The target is a DUF262 domain-containing protein from Morganellaceae.

Target sequence: MKLAYPRTKENYTLKVLRLYALTEIFVTPPVVTGDIYTVDLALLHIMTPNNHFKDESKIASLKHSYTHGEKVSPLLVSVVIVDGLPKLAVMDGFQRYCALMEIVAEGGQIEGVDVKEA

Starting nanobody, numbered sequentially: QVQLQESGGGLVQAGGSLRLSCAASERTISRLTVGWFRQAPGREREFLAQIRSRDGSTYYAESVKDRTTISRDNAKNTVYLEMNNLNADDTGIYFCAAVYGVSFTNDKGYRYWGQGTQVTVSS

Predicted starting complex, target first:
């Protein structure tokens, strides 16, 4: 059963999506600690991929931090609708997103990504 | 900073069982995905089993899944590998390895490695 998403701006926050998260939309339910959500990497979306600069040294440092249990700041996201589905557009954290994607390219499965509303 | 120590290796008769332990040096085993690998003489190191940090779910290599169990005891900060019905092809060095926040089935993804423990299966 598909749930219809409300189309008001209040209905597009992570809190609203959590209220609807008993649905099939979240493959793994988000974990919430205060204002930080832990979500699947697949839910993240890059709105303008061609407008971003990759900092290779920072990406390498972030890959180390992610795989050694070091603290990494949550990505700042906004809820958007892409092809009728909610996605979390990355507003800040492009280098962190790239580091996670490189870990996946190396055969890793990311257990969860910390995000907060922009 | 995380150190892993394998134990429980040695000589085992064919048809017997082994129980290996992987102890972590800090109270971190619950945050780690832990995998077991082995390397037989003249062969590449192979993945055997893993236990994920997040949900404790397990995954096994097809070649050993019918006779192998991986488990975790958070209170003892230890992961175990049990394997039954051993044969000569199970002879080799057994390694535990760990990584935070991610799971891998290839060895290059693991960041912390134990020194290995020898298992020798005699007929």
């Amino acid at each position: 059963m598909k749930l219809a998403y409300p189309r008001t701006k209040e209905n597009y926050t992570l809190k609203v999506l959590r209220l609807y998260a008993l649905t099939e939309i979240f493959v793994t339910p988000p974990v919430v600690t205060g204002d930080i959500y832990t979500v699947d990497l697949a839910l993240l979306h890059i709105m303008t991929p061609n407008n971003h600069f990759k900092d290779e040294s920072k990406i390498a440092s972030l890959k180390h931090s992610y795989t050694h249990g070091e603290k990494v700041s949550p990505l700042l996201v906004s809820v958007v609708i892409v092809d009728g589905l909610p996605k979390l557009a990355v507003m800040d954290g492009f280098q962190r997103y790239c580091a996670l994607m490189e870990i996946v390219a190396e055969g890793g499965q990311i257990e969860g990504v910390d995000v907060k509303e922009a | 900073q995380v150190q892993l120590q394998e134990s429980g290796g040695g000589l085992v008769q064919a048809g017997g069982s082994l129980r290996l332990s992987c102890a972590a040096s800090e109270r971190t085993i619950s945050r780690l995905t832990v995998g077991w690998f082995r390397q037989a003489p003249g062969r590449e190191r192979e993945f055997l089993a893993q236990i994920r940090s997040r949900d404790g779910s397990t995954y096994y290599a097809e070649s050993v899944k019918d006779r192998t169990t991986i488990s975790r005891d958070n209170a003892k900060n230890t992961v175990y590998l049990e394997m039954n019905n051993l044969n000569a092809d199970d002879t080799g060095i057994y390694f535990c390895a760990a990584v935070y926040g991610v799971s891998f089935t290839n060895d290059k993804g693991y960041r912390y490695w134990g020194q290995g423990t020898q298992v020798t299966v005699s007929s």

All structures and outcomes here are computed predictions, and experiments might tell a different story.

## Candidate 1

Introducing Tyr100→Arg and Phe104→Tyr into the binder's CDR3 sharply lowered predicted binding. The original rings lay against the target, Tyr100 along Thr67, His68 and Gly69, and Phe104 over Gly107 and Gly108. The variant could not be placed reliably, leaving the cause unclear. The starting design remained the incumbent.

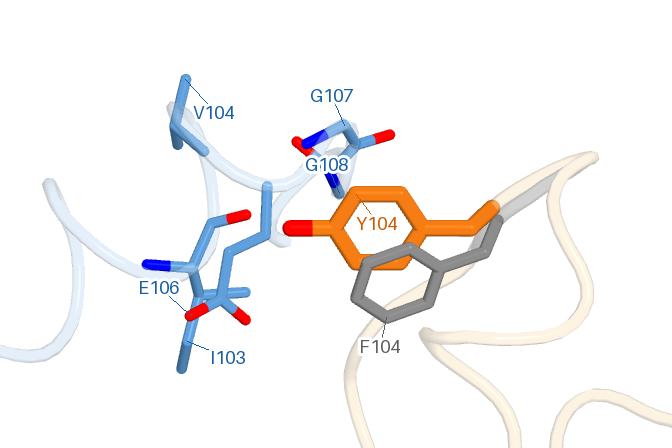
Phe104→Tyr near target Gly107 and Gly108, overlaid on the earlier pose, with the old side chain gray, the new one orange and target residues blue. Only one of the repeated predictions is pictured each time, with dashes for its possible hydrogen bonds; some don't hold up in repeat predictions, and the text doesn't count them.

## Candidate 2

One would expect the CDR2 variant Arg54→His to bind more weakly than the incumbent. Arg54 had hydrogen-bonded to the target's Glu111. Histidine is shorter and mostly uncharged, perhaps a poorer partner for that acidic spot, though its pose was uncertain.

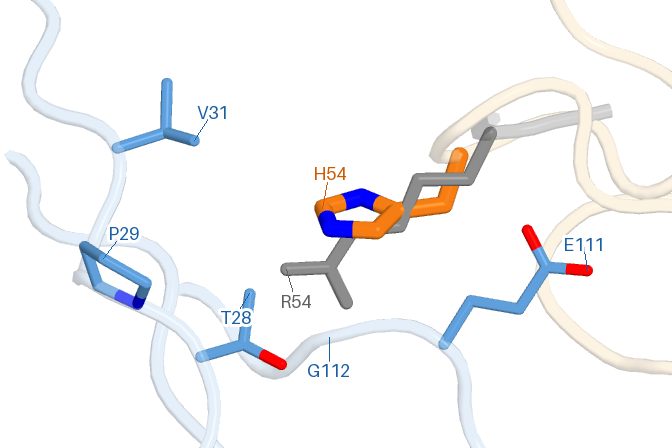
Arg54→His near target Thr28, Pro29 and Glu111.

## Candidate 3

Gly101→Arg with Thr105→Lys probably left the binder holding on more tightly, and this became the incumbent. Arg101 kept glycine's backbone hydrogen bond to target Glu111, while its side chain lay against Tyr66 and bonded to the backbone of Ser65, Tyr66 and Glu70. Binder position 105 made no lasting contact before or after, so Arg101 seemed the likelier contributor, although neither edit was tested alone.

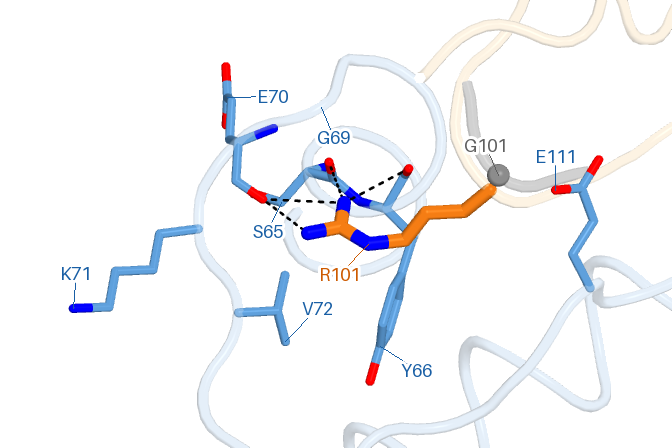
Gly101→Arg with target Ser65, Tyr66, Glu70 and Glu111.

## Candidate 4

The Val102→Ala variant's affinity probably rose above the incumbent's, and the edit was kept. Valine had rested against target Ile103 and Ile110, which alanine only grazed, and the binder's Thr33 and Ser53 lost hydrogen bonds to target Glu111. These contacts did not explain the gain.

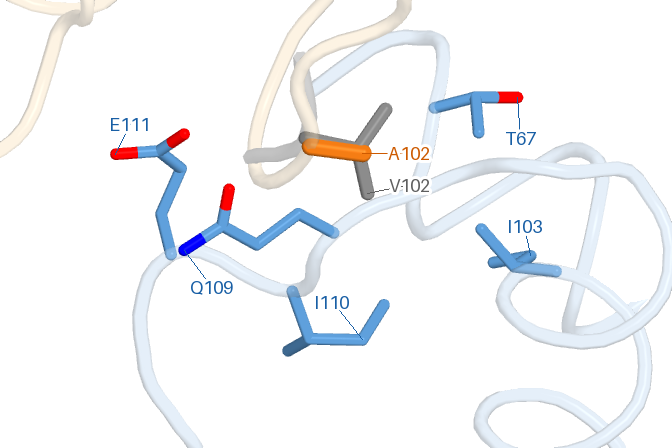
Val102→Ala beside target Ile103 and Ile110.

## Candidate 5

With Ser103→Thr and Phe104→Tyr introduced, predicted affinity fell. Threonine preserved serine's hydrogen bonds to target Gln109 and Glu111. Tyrosine gave up contact with target Ile103 but bonded to Glu106, which also gained a salt bridge from the binder's Arg111. Extra polar contacts did not guarantee a better design.

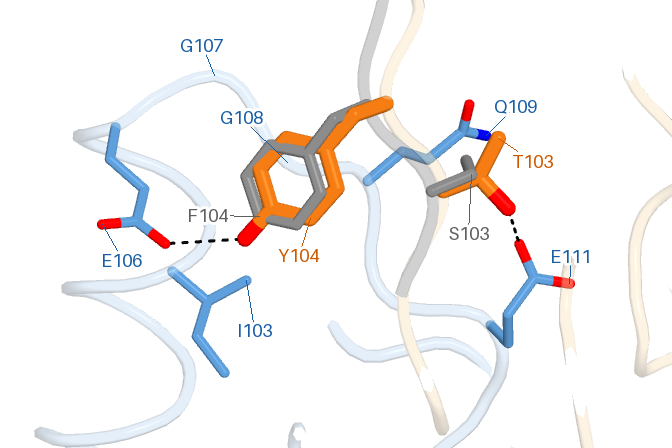
Ser103→Thr and Phe104→Tyr with target Glu106, Gln109 and Glu111.

## Candidate 6

The modelled interface after Tyr100→Arg and Arg101→Gln was much less stable. Arg100 kept the backbone bond to target Thr67 but no longer nestled against that residue. Gln101 traded arginine's bonds around target Tyr66 for one to Gly112's backbone, and binder Arg31 lost its bond to target Gly69. Both candidates carrying Arg100 had fared badly, hinting that this surface preferred a ring.

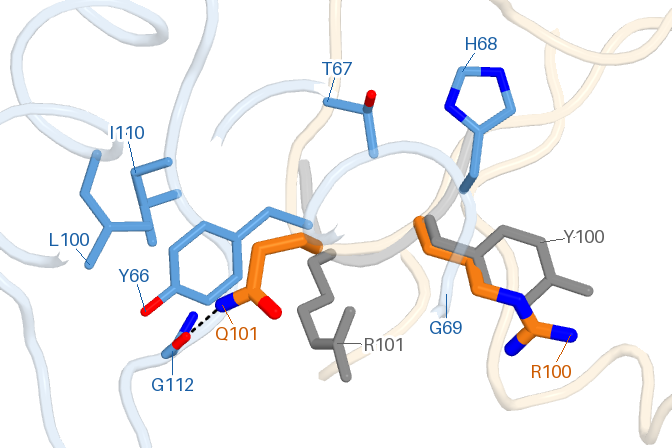
Tyr100→Arg and Arg101→Gln with target Tyr66, Thr67, His68 and Gly112.

## Candidate 7

Introducing Arg101→Ser left predicted binding intact, and the incumbent stayed. Serine still touched target Tyr66 and bonded to the backbones of Tyr66 and Glu111. Arginine's charge and its reach to target Ser65 and Glu70 were apparently dispensable.

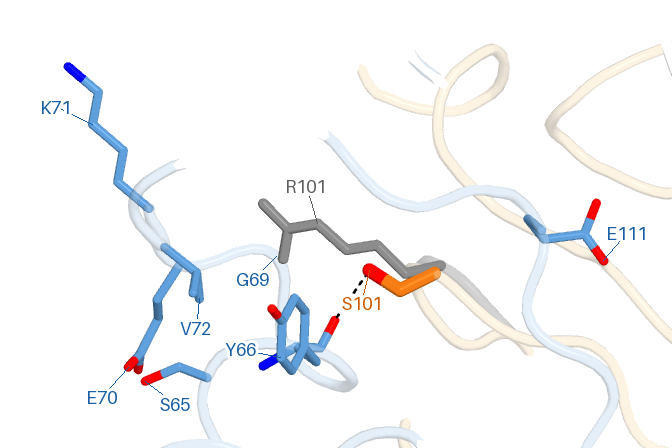
Arg101→Ser with target Ser65, Tyr66, Glu70 and Glu111.

## Candidate 8

One would expect Tyr100→Phe to bind about as tightly as the incumbent, which kept its place. Phenylalanine reproduced tyrosine's contacts with target Thr67, His68 and Gly69, suggesting that the hydroxyl added little to what the ring supplied.

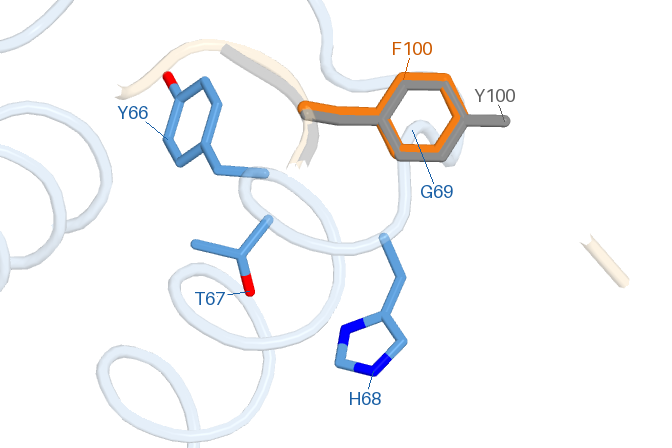
Tyr100→Phe against target Thr67, His68 and Gly69.

## Candidate 9

Phe104→Tyr alone probably left binding just as tight, and was not adopted. The ring still covered target Gly107 and Gly108, and the bonds to Glu106 seen in candidate 5 returned without benefit. That earlier decline therefore pointed to Thr103, alone or in combination.

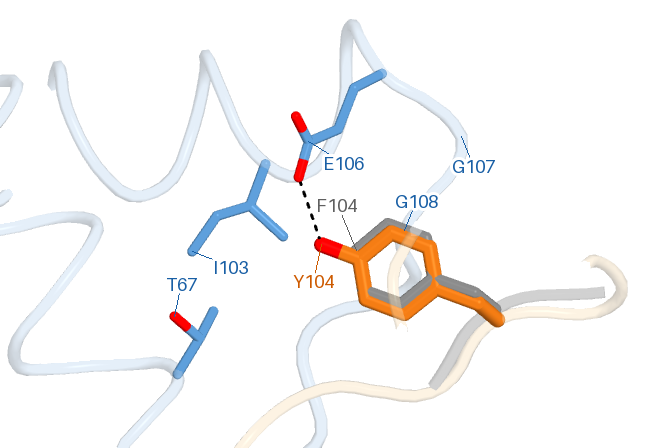
Phe104→Tyr with target Glu106, Gly107 and Gly108.

## Candidate 10

With Arg101→Gln and Arg111→Val, affinity probably climbed above the incumbent's, and both edits were carried forward. Gln101 fitted against target Tyr66 and Leu100 and bonded to Gly112's backbone. The binder's Val111 lost arginine's hydrogen bond to target Thr67 but still touched Thr67 and His68, a patch that a compact, nonpolar side chain may suit. Neither edit could take sole credit, but Gln101's presence here strengthened the case against Arg100 in candidate 6.

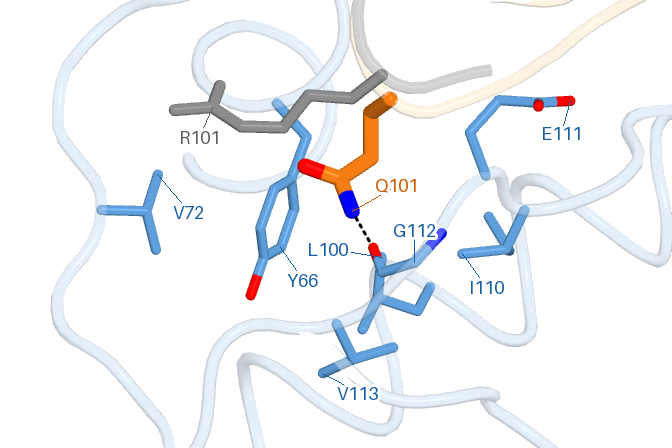
Arg101→Gln with target Tyr66, Leu100 and Gly112.

## Candidate 11

With Arg52→Lys introduced in CDR2, predicted affinity held steady, so the incumbent stood. Lysine still leaned on target Glu111 but exchanged the salt bridge for a hydrogen bond to Gln109. That particular salt bridge seemed replaceable.

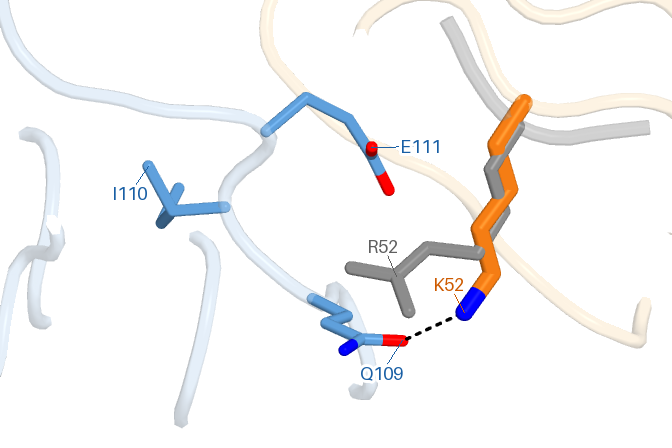
Arg52→Lys with target Gln109 and Glu111.

## Candidate 12

After Ala102→Trp and Ser103→Tyr, the interface was plausibly far less stable. Tryptophan made broad contact with the target, including Leu100, Ile103 and Ile110, where alanine had made little. Tyrosine lost serine's hydrogen bond to target Glu111, and binder Arg54 switched its salt bridge from target Asp40 to Glu111. The added bulk may have crowded the site.

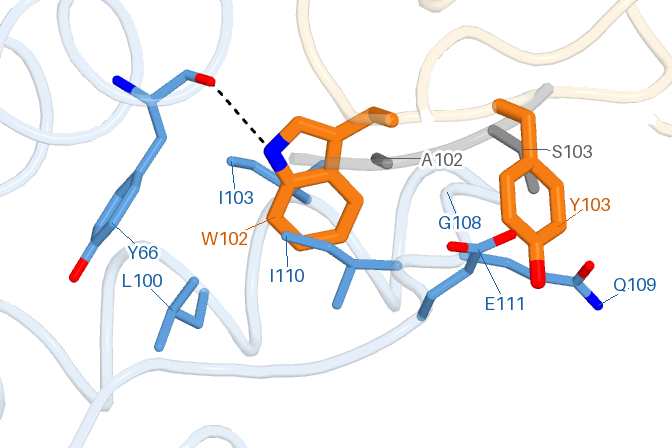
Ala102→Trp and Ser103→Tyr with target Leu100, Ile103, Ile110 and Glu111.

## Candidate 13

Introducing Ser103→Thr and Phe104→Tyr into the newer incumbent again lowered predicted binding. Both residues matched their predecessors' contacts, this time without a bond to target Glu106. Threonine's branching might have hindered the loop, but the contacts offered no explanation.

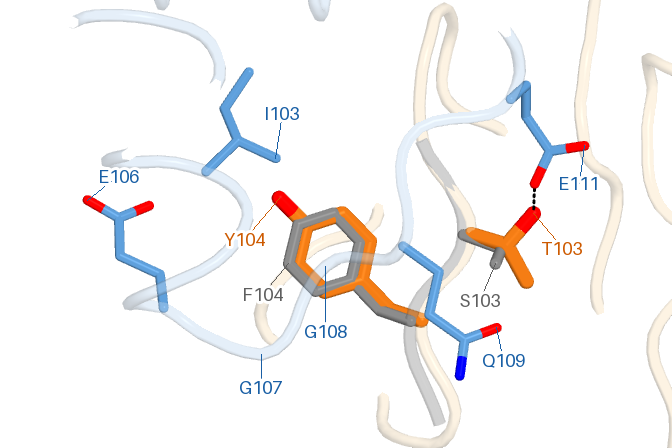
Ser103→Thr and Phe104→Tyr with target Gly107, Gly108, Gln109 and Glu111.

## Candidate 14

One would expect Arg54→Tyr with Val99→Pro to bind more weakly than the incumbent. The binder shifted position. Tyr54 lay against target Thr28 and Pro29, giving up arginine's salt bridge to Asp40 and bonds to Glu111. In CDR3, Pro99 touched target Glu111 instead of Thr67, and neighboring Tyr100 lost its backbone bond to Thr67. Either the missing charge or proline's rigidity could have been responsible.

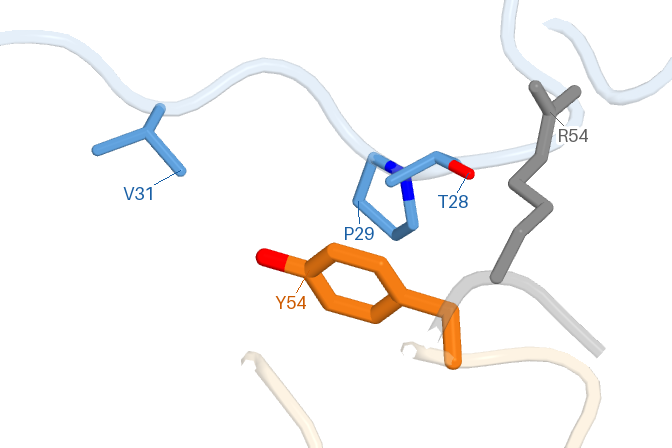
Arg54→Tyr near target Thr28 and Pro29, with the old binder overlaid on the new pose.

## Candidate 15

Arg54→Lys probably left the binder holding just as tightly, and the incumbent remained. Lysine retained the salt bridge to target Asp40 and a bond from its own backbone to Glu111. Set beside the histidine and tyrosine variants, this suggested that a long, positive side chain mattered here.

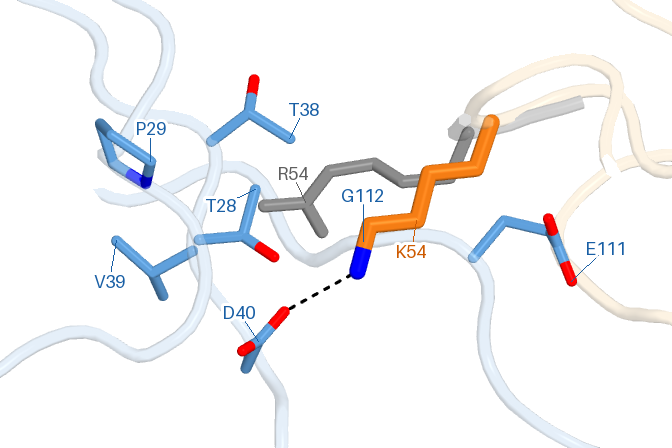
Arg54→Lys with target Asp40 and Glu111.

## Candidate 16

With Gln101→Leu and Ser103→Leu, affinity probably sank far below the incumbent's. Both leucines kept their backbone bonds and touched the target, but their nonpolar side chains could not replace glutamine's hydrogen bond to target Gly112 or serine's to Glu111. Those losses may explain the drop, though the edits were not separated.

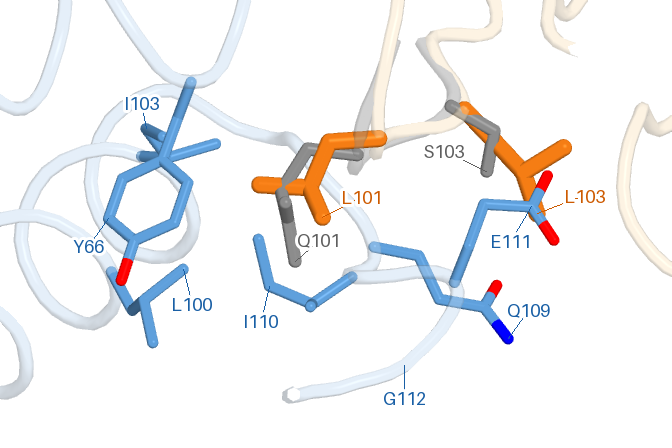
Gln101→Leu and Ser103→Leu with target Tyr66, Gln109, Glu111 and Gly112.

## What the target wants

Candidate 10 was the best design overall, predicted to bind far better than the start through a confidently modelled interface. It carried Gly101→Gln, Val102→Ala, Thr105→Lys and Arg111→Val.

Final sequence: QVQLQESGGGLVQAGGSLRLSCAASERTISRLTVGWFRQAPGREREFLAQIRSRDGSTYYAESVKDRTTISRDNAKNTVYLEMNNLNADDTGIYFCAAVYQASFKNDKGYVYWGQGTQVTVSS

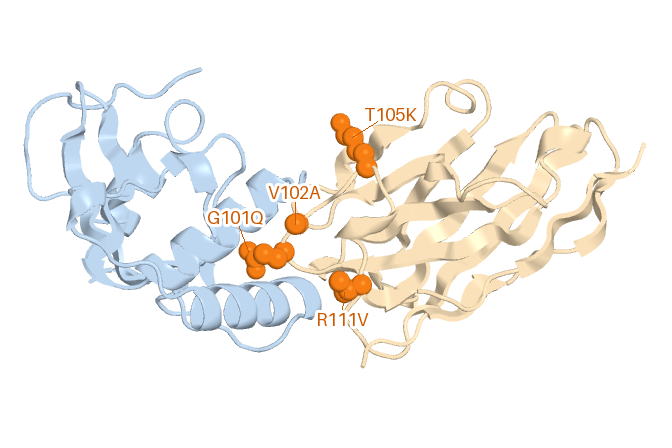
The final complex, target pale blue and binder pale orange, with side chains changed from the start as orange spheres.

The predictions favor a CDR3 whose backbone bonds to target Thr67, Glu111 and Gln109 through binder positions 100, 101 and 103. They favor an aromatic ring at binder position 100, a polar side chain at 101, small alanine at 102 and serine at 103. Phenylalanine or tyrosine at 104 can cover the target's Gly107 and Gly108, while the binder's Val99, Val111 and Tyr112 line the target's Thr67–His68 patch. In CDR2, arginine or lysine suits positions 52 and 54, facing the target's acidic Glu111 and Asp40.

The changes to avoid in the binder are arginine at 100, larger residues at 103, bulk at 102 and loss of the positive charge at 54. Proline at 99 and leucine at 101 are also suspect, though these and most of the other warnings rest on paired edits.